The starting design was an antibody Fv directed at a YCII-related domain-containing protein. Nothing here was measured experimentally; structures and binding effects alike are computational predictions.

Target sequence: MWRHDVKTVVILTLKTGASGEALARLSAQETEAVWQGFATGCVRAAYGLLEGAGAVLELETATAEEAARYVDSLPYVAQGLLDVRRCALKPFSGFAMLTK

Starting design: VH: QVQLVQSGAEVKKPGSSVKVSCKASGGTFSHSVIHWVRQAPGQGLEWIGRIFPYSDFTNYNQKFKGRATITADKSTSTAYMELSSLRSEDTAVYYCARKDFEKDKVSEYWGQGTLVTVSS VL: QIQLTQSPSSLSASVGDRVTITCSASSSSDDFYWYQQKPGKAPKAWIYYVSNLFSGVPSRFSGSGSGTDYTLTISSLQPEDFATYYCQQDYDNIVTFGGGTKVEIK

Structure prediction before any mutation:
């Protein structure tokens, strides 16, 4: 039986007016928080934006609330440095018609 | 300790480009901030821009946008500043400066400077 | 554009004098630094976050700030303190230096 975790895509972008030095001050703590997310299986992938200051995370958690709590705990997010957009996802339902 | 060693002096013609390197030894390059600052003869300090090597995020003084490009190579702990479309008023000593952070404490290191002379 | 107005541009003082240099910023920011520079040398970081001395900086130096006004004070000027001093502010990811203050022996 397949596990039905919630997949969440999180887009993180530097807020207008945020202190760039704060990014440097917290970069080790942010890296550790993302690494711990990988170690627990919460974070499945992490990417930097090709242009601009930002990142994308792919999360898998038991609930959408768990994903939100993890993101809100990230040092950059907790210090108000990033705008956060979270997209909780479901399987593409159209594929069910192909198995008939 | 952290040391910053810059590339040597350069003489350039107007309209050309220059690329200055700044090699760091010691410390944690990826989590630092590298600034580029210049000083024309007899003048004050002028900020060109900076890079965060961890993320490759850059900020520039608007005066240099379109002409200055700052990059970093984490594998060699080296930062670069390239200035294009050179003019005589770009003659200056170019410095790299590195800020390292530990909690609320700052450490700061300066390179020896690179004289760039632009002559017609 | 962020502006950082440093005054005076130069001053002459005697050994033992109390010296005060000011910077007026267009915005308030705790990301505020002071630098000392001697002729022919790279600048040296002197004070960080308004009031904290970098390692090796003598205790006769102090920094303070109130609103958008920042000061560097030398309580008793010494011969090695004759140099040019620059303030720097980082606000909204734009870094600006003050114009500098040349401190000369009287």
């Amino acid at each position: 039986m397949w596990r039905h975790d919630v997949k969440t895509v999180v887009i993180l972008t530097l807020k207008t007016g945020a202190s760039g030095e704060a990014l440097a001050r917290l970069s080790a703590q942010e890296t550790e928080a993302v690494w711990q997310g990988f170690a627990t299986g919460c974070v499945r992938a992490a990417y930097g934006l090709l242009e601009g200051a930002g990142a994308v995370l792919e999360l898998e958690t038991a609930t959408a609330e768990e994903a939100a709590r993890y993101v809100d705990s990230l040092p950059y997010v907790a210090q108000g440095l990033l705008d956060v957009r979270r997209c909780a996802l479901k399987p593409f339902s159209g594929f069910a018609m192909l198995t008939k | 300790q952290v040391q910053l060693v810059q590339s040597g002096a350069e003489v350039k013609k107007p309209g050309s480009s220059v690329k200055v390197s700044c090699k760091a030894s010691g410390g944690t390059f990826s989590h630092s901030v590298i600034h580029w600052v210049r000083q024309a003869p007899g003048q004050g300090l002028e900020w060109i821009g900076r890079i965060f090597p961890y993320s490759d995020f850059t900020n520039y003084n608007q005066k240099f946008k379109g002409r200055a490009t700052i990059t970093a190579d984490k594998s060699t702990s080296t930062a670069y500043m390239e200035l294009s479309s050179l003019r005589s008023e770009d003659t200056a000593v170019y410095y790299c400066a590195r800020k390292d952070f530990e909690k609320d404490k700052v450490s700061e290191y300066w390179g020896q400077g690179t004289l760039v002379t632009v002559s017609s | 554009q962020i502006q950082l107005t440093q005054s005076p541009s130069s001053l002459s003082a005697s050994v033992g004098d109390r010296v005060t240099i000011t910077c007026s910023a267009s915005s308030s920011s705790d990301d505020f630094y002071w630098y000392q520079q001697k002729p022919g040398k790279a600048p040296k970081a002197w004070i960080y976050y308004v009031s904290n001395l970098f390692s090796g900086v003598p205790s006769r130096f102090s920094g303070s700030g109130s609103g958008t006004d920042y000061t560097l004070t030398i309580s008793s000027l010494q011969p090695e303190d004759f140099a040019t001093y620059y303030c720097q502010q980082d606000y909204d990811n734009i870094v600006t230096f003050g114009g500098g203050t040349k401190v000369e022996i009287k």

Residues are numbered sequentially along each chain, and binder residues are labelled heavy or light.

The Fv sat over a target helix, from Gly20 through Thr31, and the loop leading into it. Heavy Phe52, Tyr54 and Phe101 lay against the helix, while heavy Phe57 reached target Leu14 and Ala53. The light chain supplied mostly polar contacts, both to the loop and to the helix's charged residues Glu21 and Arg25. This design served as the current lead when the comparisons began.

## Variant 1: heavy His31

The substitution was threonine in place of heavy His31, a CDR-H1 residue that rested against target Ser27 and hydrogen-bonded to it. The variant's predicted engagement with the target faded sharply, and histidine was kept. No reliable structure of the complex emerged. Threonine can also form hydrogen bonds, but it is shorter and branches close to the backbone, so it may have lacked the reach of the imidazole ring.

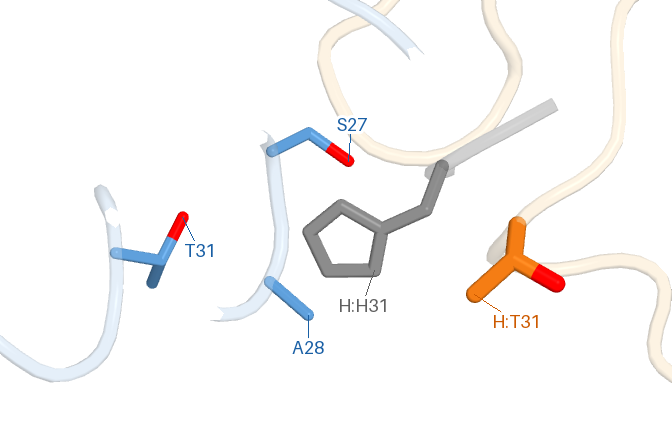
Threonine (orange) in place of heavy His31 (gray), with target Ser27, Ala28 and Thr31 (blue). In every panel, a dashed line is a polar contact in that particular model; the text counts only contacts that most of the models share.

## Variant 2: light Tyr49

Methionine was put in place of light Tyr49, which hydrogen-bonded from CDR-L2 to target Arg25. The computed effect was reduced engagement relative to the current lead, so tyrosine stayed. The new contacts were uncertain, but methionine has neither a hydroxyl nor an aromatic ring and was probably a poorer partner for arginine.

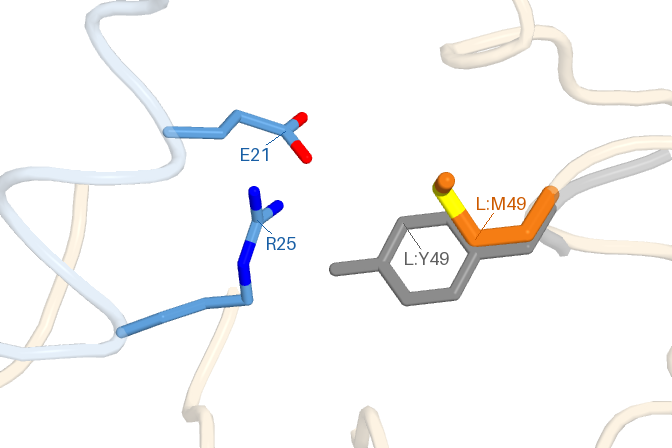
Methionine in place of light Tyr49, laid onto the earlier design's pose, with target Glu21 and Arg25.

## Variant 3: light Asp90

This variant had histidine in place of light Asp90, a CDR-L3 residue whose negative charge lay near that of target Glu21. Relative to the current lead, the substitution was predicted to strongly disfavor complex formation, and it was dropped. Removing a like charge might have seemed helpful, and no dependable structure was available to explain the loss. The aspartate may have had a structural role that a bulkier ring could not fill.

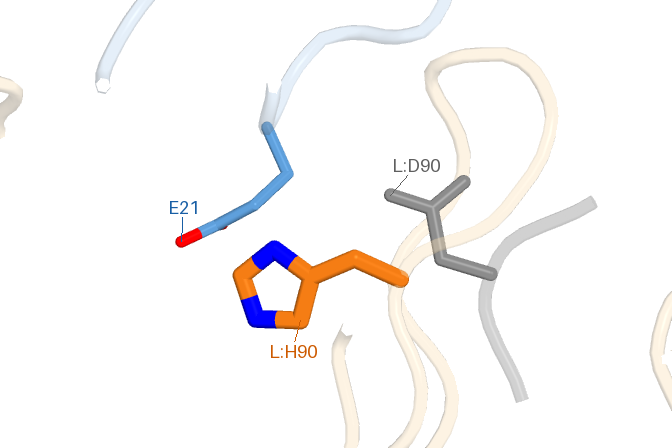
Histidine in place of light Asp90, with target Glu21.

## Variant 4: light Asp92

Glycine went in place of light Asp92, which touched target Gly17 and hydrogen-bonded to its backbone. The glycine form was expected to grip the target less tightly and was set aside. Its placement remained unclear. Deleting the side chain presumably removed that hydrogen bond and may also have made CDR-L3 more flexible.

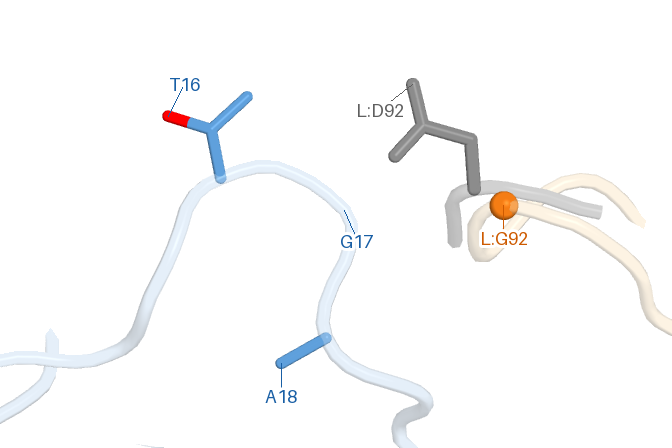
Glycine in place of light Asp92, with target Thr16, Gly17 and Ala18.

## Variant 5: heavy Phe101

Tyrosine was tried in place of heavy Phe101, the CDR-H3 residue lying across target Glu21, Ala24 and Arg25. Modelled engagement weakened, and phenylalanine remained. The complex could not be modelled with confidence. Tyrosine adds only a hydroxyl, which suggests that the ring's tip had little spare room or no partner for a polar group.

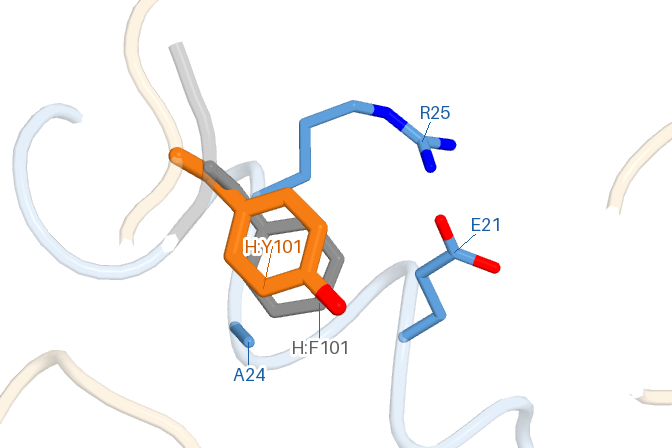
Tyrosine in place of heavy Phe101, with target Glu21, Ala24 and Arg25.

## Variant 6: heavy Phe101

Isoleucine in place of heavy Phe101 changed the same contact with target Glu21, Ala24 and Arg25. The predicted effect was a large reduction in engagement, leaving the current lead unchanged. Although no trustworthy contacts could be read, hydrophobicity alone appeared insufficient: a short, branched chain probably could not cover the helix as a flat ring did.

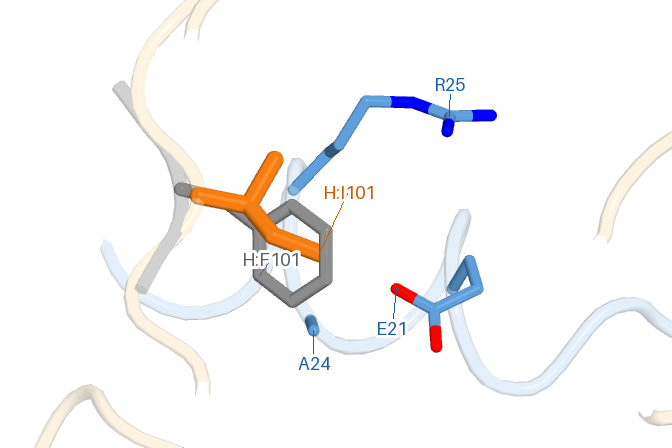
Isoleucine in place of heavy Phe101, with target Glu21, Ala24 and Arg25.

## Variant 7: heavy Lys99

Glutamate was put in place of heavy Lys99, which formed a salt bridge from CDR-H3 to target Glu21. Compared with the current lead, this was computed to disfavor complex formation severely, so lysine was retained. The bound arrangement was unresolved, but reversing the charge would be expected to turn attraction into repulsion, in a region that already held light Asp31 and Asp90.

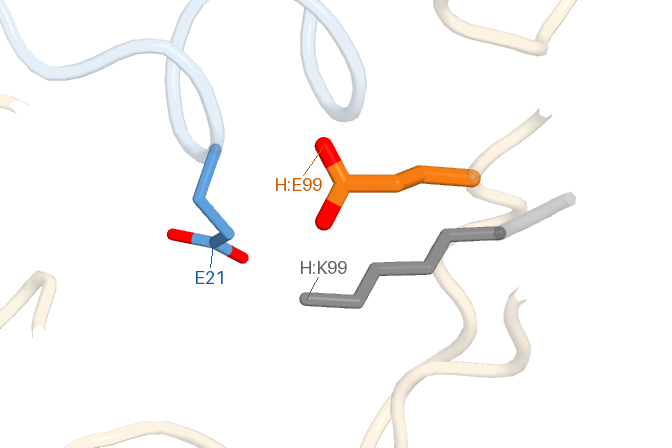
Glutamate in place of heavy Lys99, with target Glu21.

## Variant 8: heavy Phe101

This variant carried asparagine in place of heavy Phe101, the ring covering target Glu21, Ala24 and Arg25. The asparagine form was predicted to hold the target far less tightly and was discarded. It gave no convincing bound structure. A small polar amide is a poor match for alanine's methyl group and the hydrocarbon stems of glutamate and arginine. Together with the tyrosine and isoleucine results, this pointed to a need for a broad, nonpolar ring.

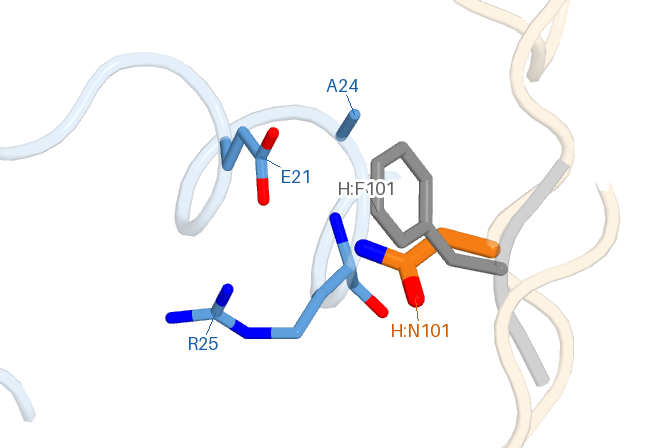
Asparagine in place of heavy Phe101, laid onto the earlier design's pose, with target Glu21, Ala24 and Arg25.

## Variant 9: light Asn93

Aspartate went in place of light Asn93, which hydrogen-bonded from CDR-L3 to the backbone of target Ala18 and Gly20. Predicted engagement fell steeply, and asparagine stayed. The new contacts could not be assigned reliably. The two side chains have nearly the same shape, so the likely causes were the added negative charge and the loss of the amide's hydrogen-bond donor.

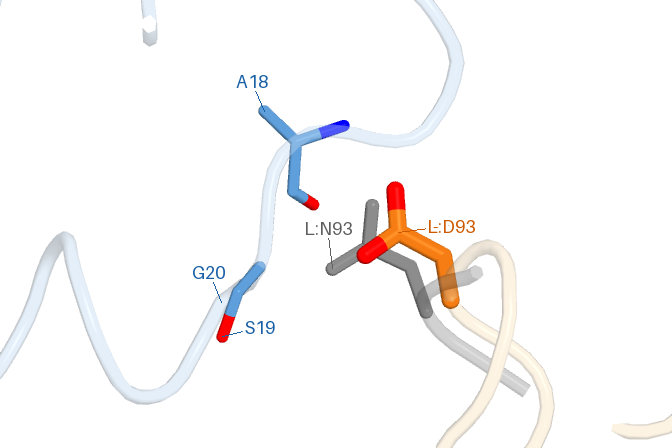
Aspartate in place of light Asn93, with target Ala18, Ser19 and Gly20.

## Variant 10: light Val50

Threonine was tried in place of light Val50, a CDR-L2 residue with no consistent target contact. The modelled effect was weaker engagement than in the current lead, and valine was kept. The variant's position on the target was uncertain, and contacts did not explain the result. A polar group here may have disturbed the loop carrying light Tyr49.

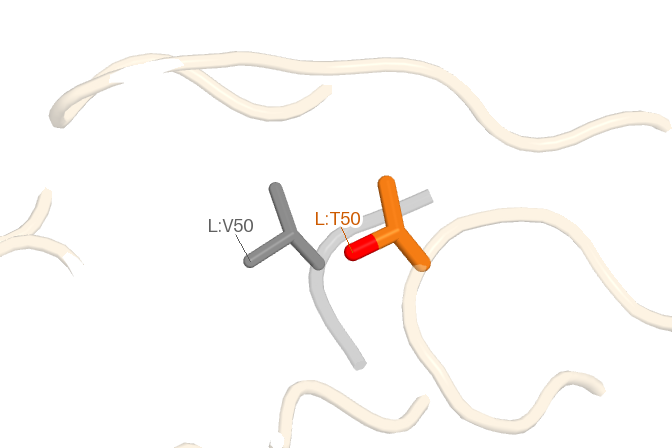
Threonine in place of light Val50, with no target residue close enough to be drawn.

## Variant 11: light Asp31

Glutamine was put in place of light Asp31 in CDR-L1. The aspartate hydrogen-bonded to target Ser19 and formed a salt bridge with Arg25, while lying near the like-charged Glu21. Relative to the current lead, glutamine was predicted to disfavor complex formation and was not adopted. Without a secure structure the reason remained tentative, but losing the attraction to Arg25 may have outweighed any relief from repulsion.

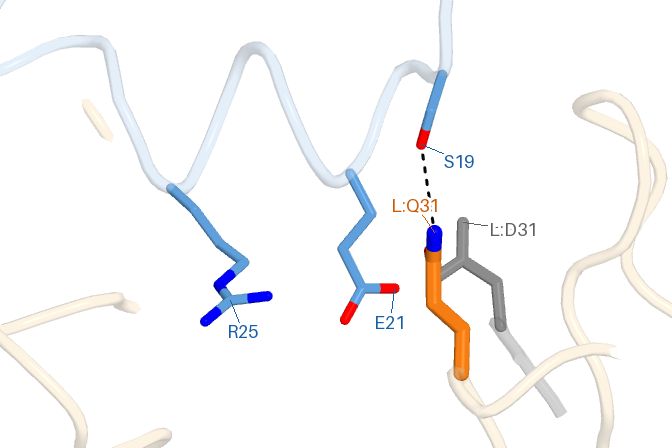
Glutamine in place of light Asp31, with target Ser19, Glu21 and Arg25.

## Variant 12: heavy Val33

This variant had leucine in place of heavy Val33, a CDR-H1 residue that only grazed target Ala24. The leucine form was predicted to grip the target much more tightly and became the current lead.

Leucine packed against target Glu21 and Ala24, its extra length probably filling space that valine had left open. Nearby contacts shifted too. Heavy Phe52 left target Gly20 and gained Leu23 and Ser27, while heavy Phe57 picked up Gly20. Heavy Tyr54 lost its packing against target Ser27 and its hydrogen bond to Thr31. The benefit may therefore have included a broader resettling of the heavy chain on the helix.

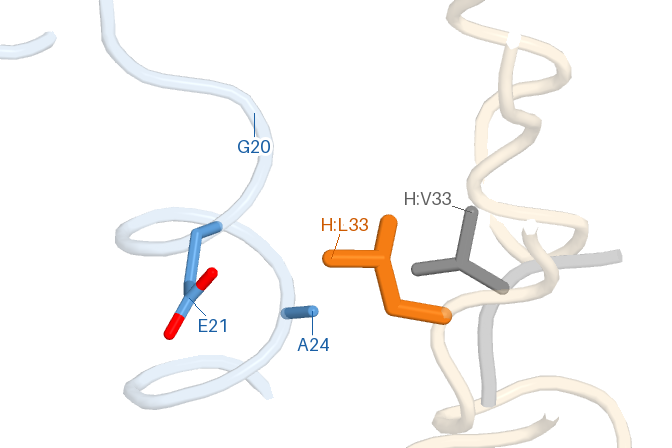
Leucine in place of heavy Val33, with target Gly20, Glu21 and Ala24.

## Variant 13: light Asn93

Aspartate in place of light Asn93 was next examined with heavy Leu33 present. Here the asparagine touched target Ser19 as well as hydrogen-bonding to the backbone of Ala18 and Gly20. Computed engagement faded greatly, and the substitution was rejected.

Aspartate kept the bond to Gly20 but lost the Ala18 bond and the Ser19 contact, and heavy Leu33 came away from target Ala24. Asparagine can both donate and accept hydrogen bonds, whereas charged aspartate only accepts, so this stretch of target backbone probably needed both functions.

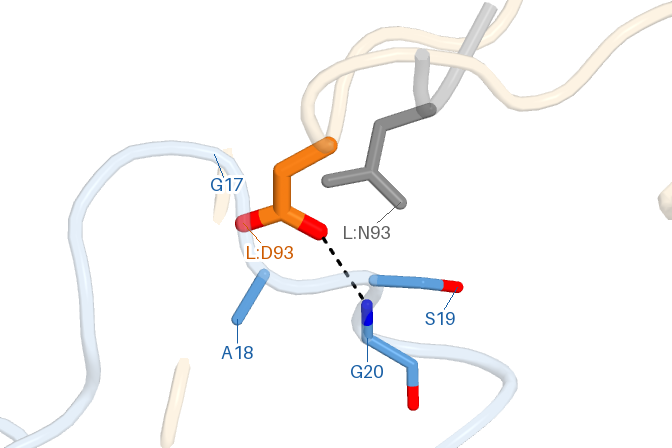
Aspartate in place of light Asn93, with target Gly17, Ala18, Ser19 and Gly20.

## Variant 14: light Asp90

Lysine went in place of light Asp90, which still sat near the negative charge of target Glu21. The predicted effect was much weaker engagement than in the current lead, so aspartate stayed.

The new lysine did pack against Glu21 and form a salt bridge with it. However, heavy Lys99 lost its own bridge to that glutamate, and light Tyr33 lost both its hydrogen bond and its packing there. One new partner apparently displaced the established ones. Since histidine also fared badly, the small acidic residue may have helped organize this polar cluster, perhaps by positioning heavy Lys99.

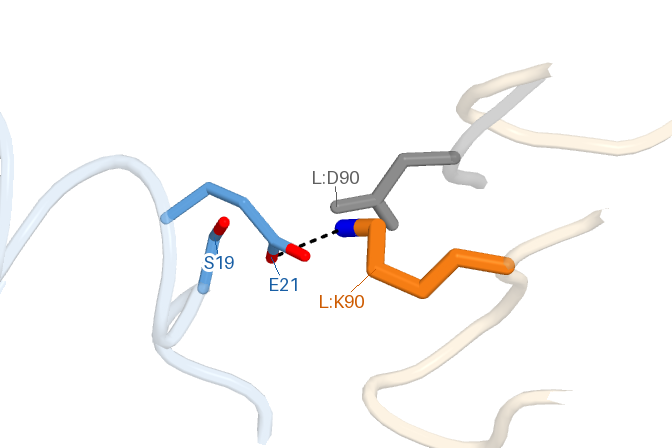
Lysine in place of light Asp90, with target Ser19 and Glu21.

## Variant 15: heavy Tyr54

Leucine was tried in place of heavy Tyr54, a CDR-H2 residue that by now only brushed target Thr31. Relative to the current lead, the substitution was predicted to favor complex formation, and it was carried forward alongside heavy Leu33.

Leucine itself made only marginal contact with target Ser27, while heavy His31 switched its hydrogen bond from target Ser27 to Thr31. Direct contacts did not readily explain the gain. Removing a bulky, underused ring may have let neighboring residues settle more favorably.

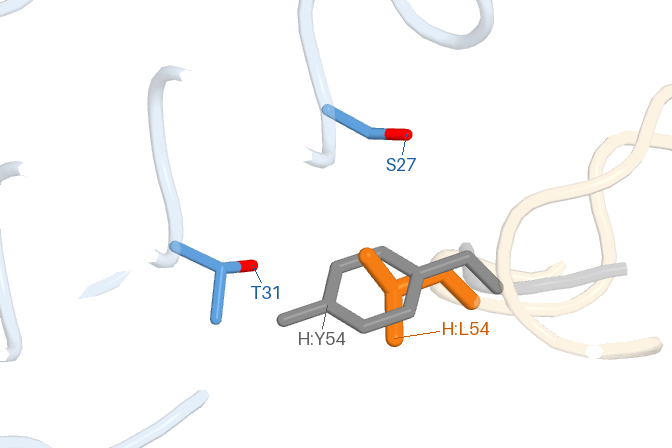
Leucine in place of heavy Tyr54, with target Ser27 and Thr31.

## Variant 16: heavy Ser55

Leucine was put in place of heavy Ser55, which scarcely reached target Ala53 from CDR-H2. This form was expected to hold the target more tightly and became the current lead, retaining heavy Leu33 and Leu54. The new side chain lay against target Leu23. Exchanging a small polar residue for a larger nonpolar one probably extended the hydrophobic patch formed by heavy Phe52 and Phe57.

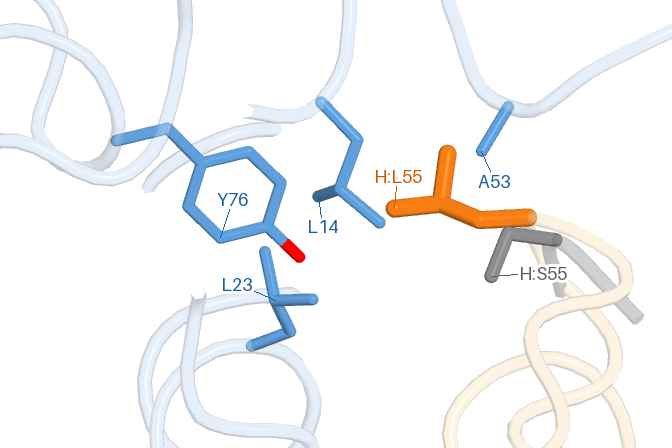
Leucine in place of heavy Ser55, with target Leu14, Leu23, Ala53 and Tyr76.

## Variant 17: heavy Lys99

This variant carried proline in place of heavy Lys99, the salt-bridge partner of target Glu21. Its predicted engagement dropped sharply, and lysine was kept.

Proline made no lasting target contact, and light Tyr33 stopped packing against Glu21. A new backbone hydrogen bond from heavy His31 to target Ser27 did not compensate. As with glutamate, loss of the positive charge was the likely cause, though proline may also have distorted CDR-H3.

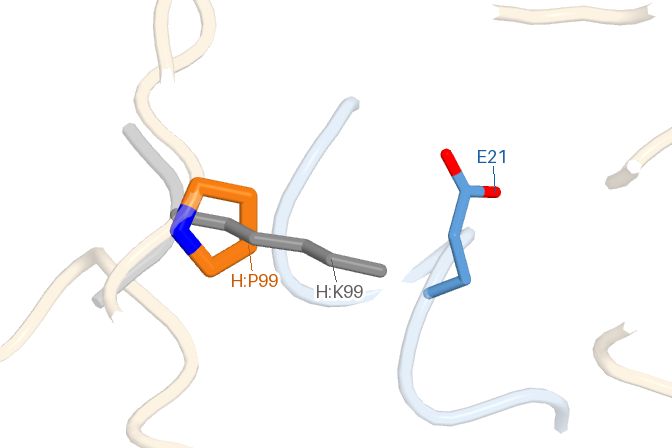
Proline in place of heavy Lys99, with target Glu21.

## The final design and the target's preferences

The best design had leucine in place of each of heavy Val33, Tyr54 and Ser55, with the light chain unchanged. It was predicted to bind far better than the starting design, and its interface was modelled with confidence.

Final design: VH: QVQLVQSGAEVKKPGSSVKVSCKASGGTFSHSLIHWVRQAPGQGLEWIGRIFPLLDFTNYNQKFKGRATITADKSTSTAYMELSSLRSEDTAVYYCARKDFEKDKVSEYWGQGTLVTVSS VL: QIQLTQSPSSLSASVGDRVTITCSASSSSDDFYWYQQKPGKAPKAWIYYVSNLFSGVPSRFSGSGSGTDYTLTISSLQPEDFATYYCQQDYDNIVTFGGGTKVEIK

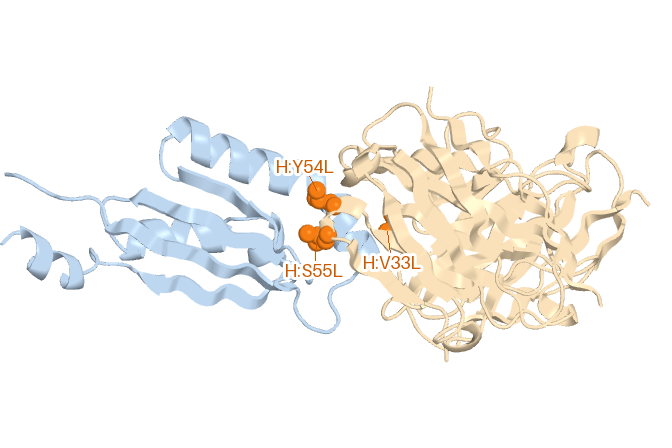
The whole final complex, with the target pale blue, the binder pale orange and the side chains that differ from the start as orange spheres.

The predictions favored close nonpolar coverage of the target helix. Leucine at heavy 33 reached target Glu21 and Ala24, and leucine at heavy 55 met target Leu23 beside heavy Phe52 and Phe57, which were never varied. Heavy 101 did best as phenylalanine, with tyrosine costly and isoleucine or asparagine much more so. Near target Ser27 and Thr31, histidine was preferred to threonine at heavy 31, and leucine to tyrosine at heavy 54, the latter compared only with heavy Leu33 present.

They also favored an intact polar network. Target Glu21 was held by the positive charge of heavy Lys99 and by hydrogen bonds from light Tyr33 and Tyr49, with Tyr49 also engaging target Arg25. The backbone at target Ala18 and Gly20 was best served by the neutral amide of light Asn93. Aspartate at light 31 and 92 and valine at light 50 outperformed their replacements in the starting design, although none made a steady attractive contact in the final model.

On these predictions, the changes to avoid were removing the charge of heavy Lys99, giving up the ring of heavy Phe101 or His31, making light Asn93 acidic, and putting histidine or lysine in place of light Asp90 merely because it lay near another negative charge.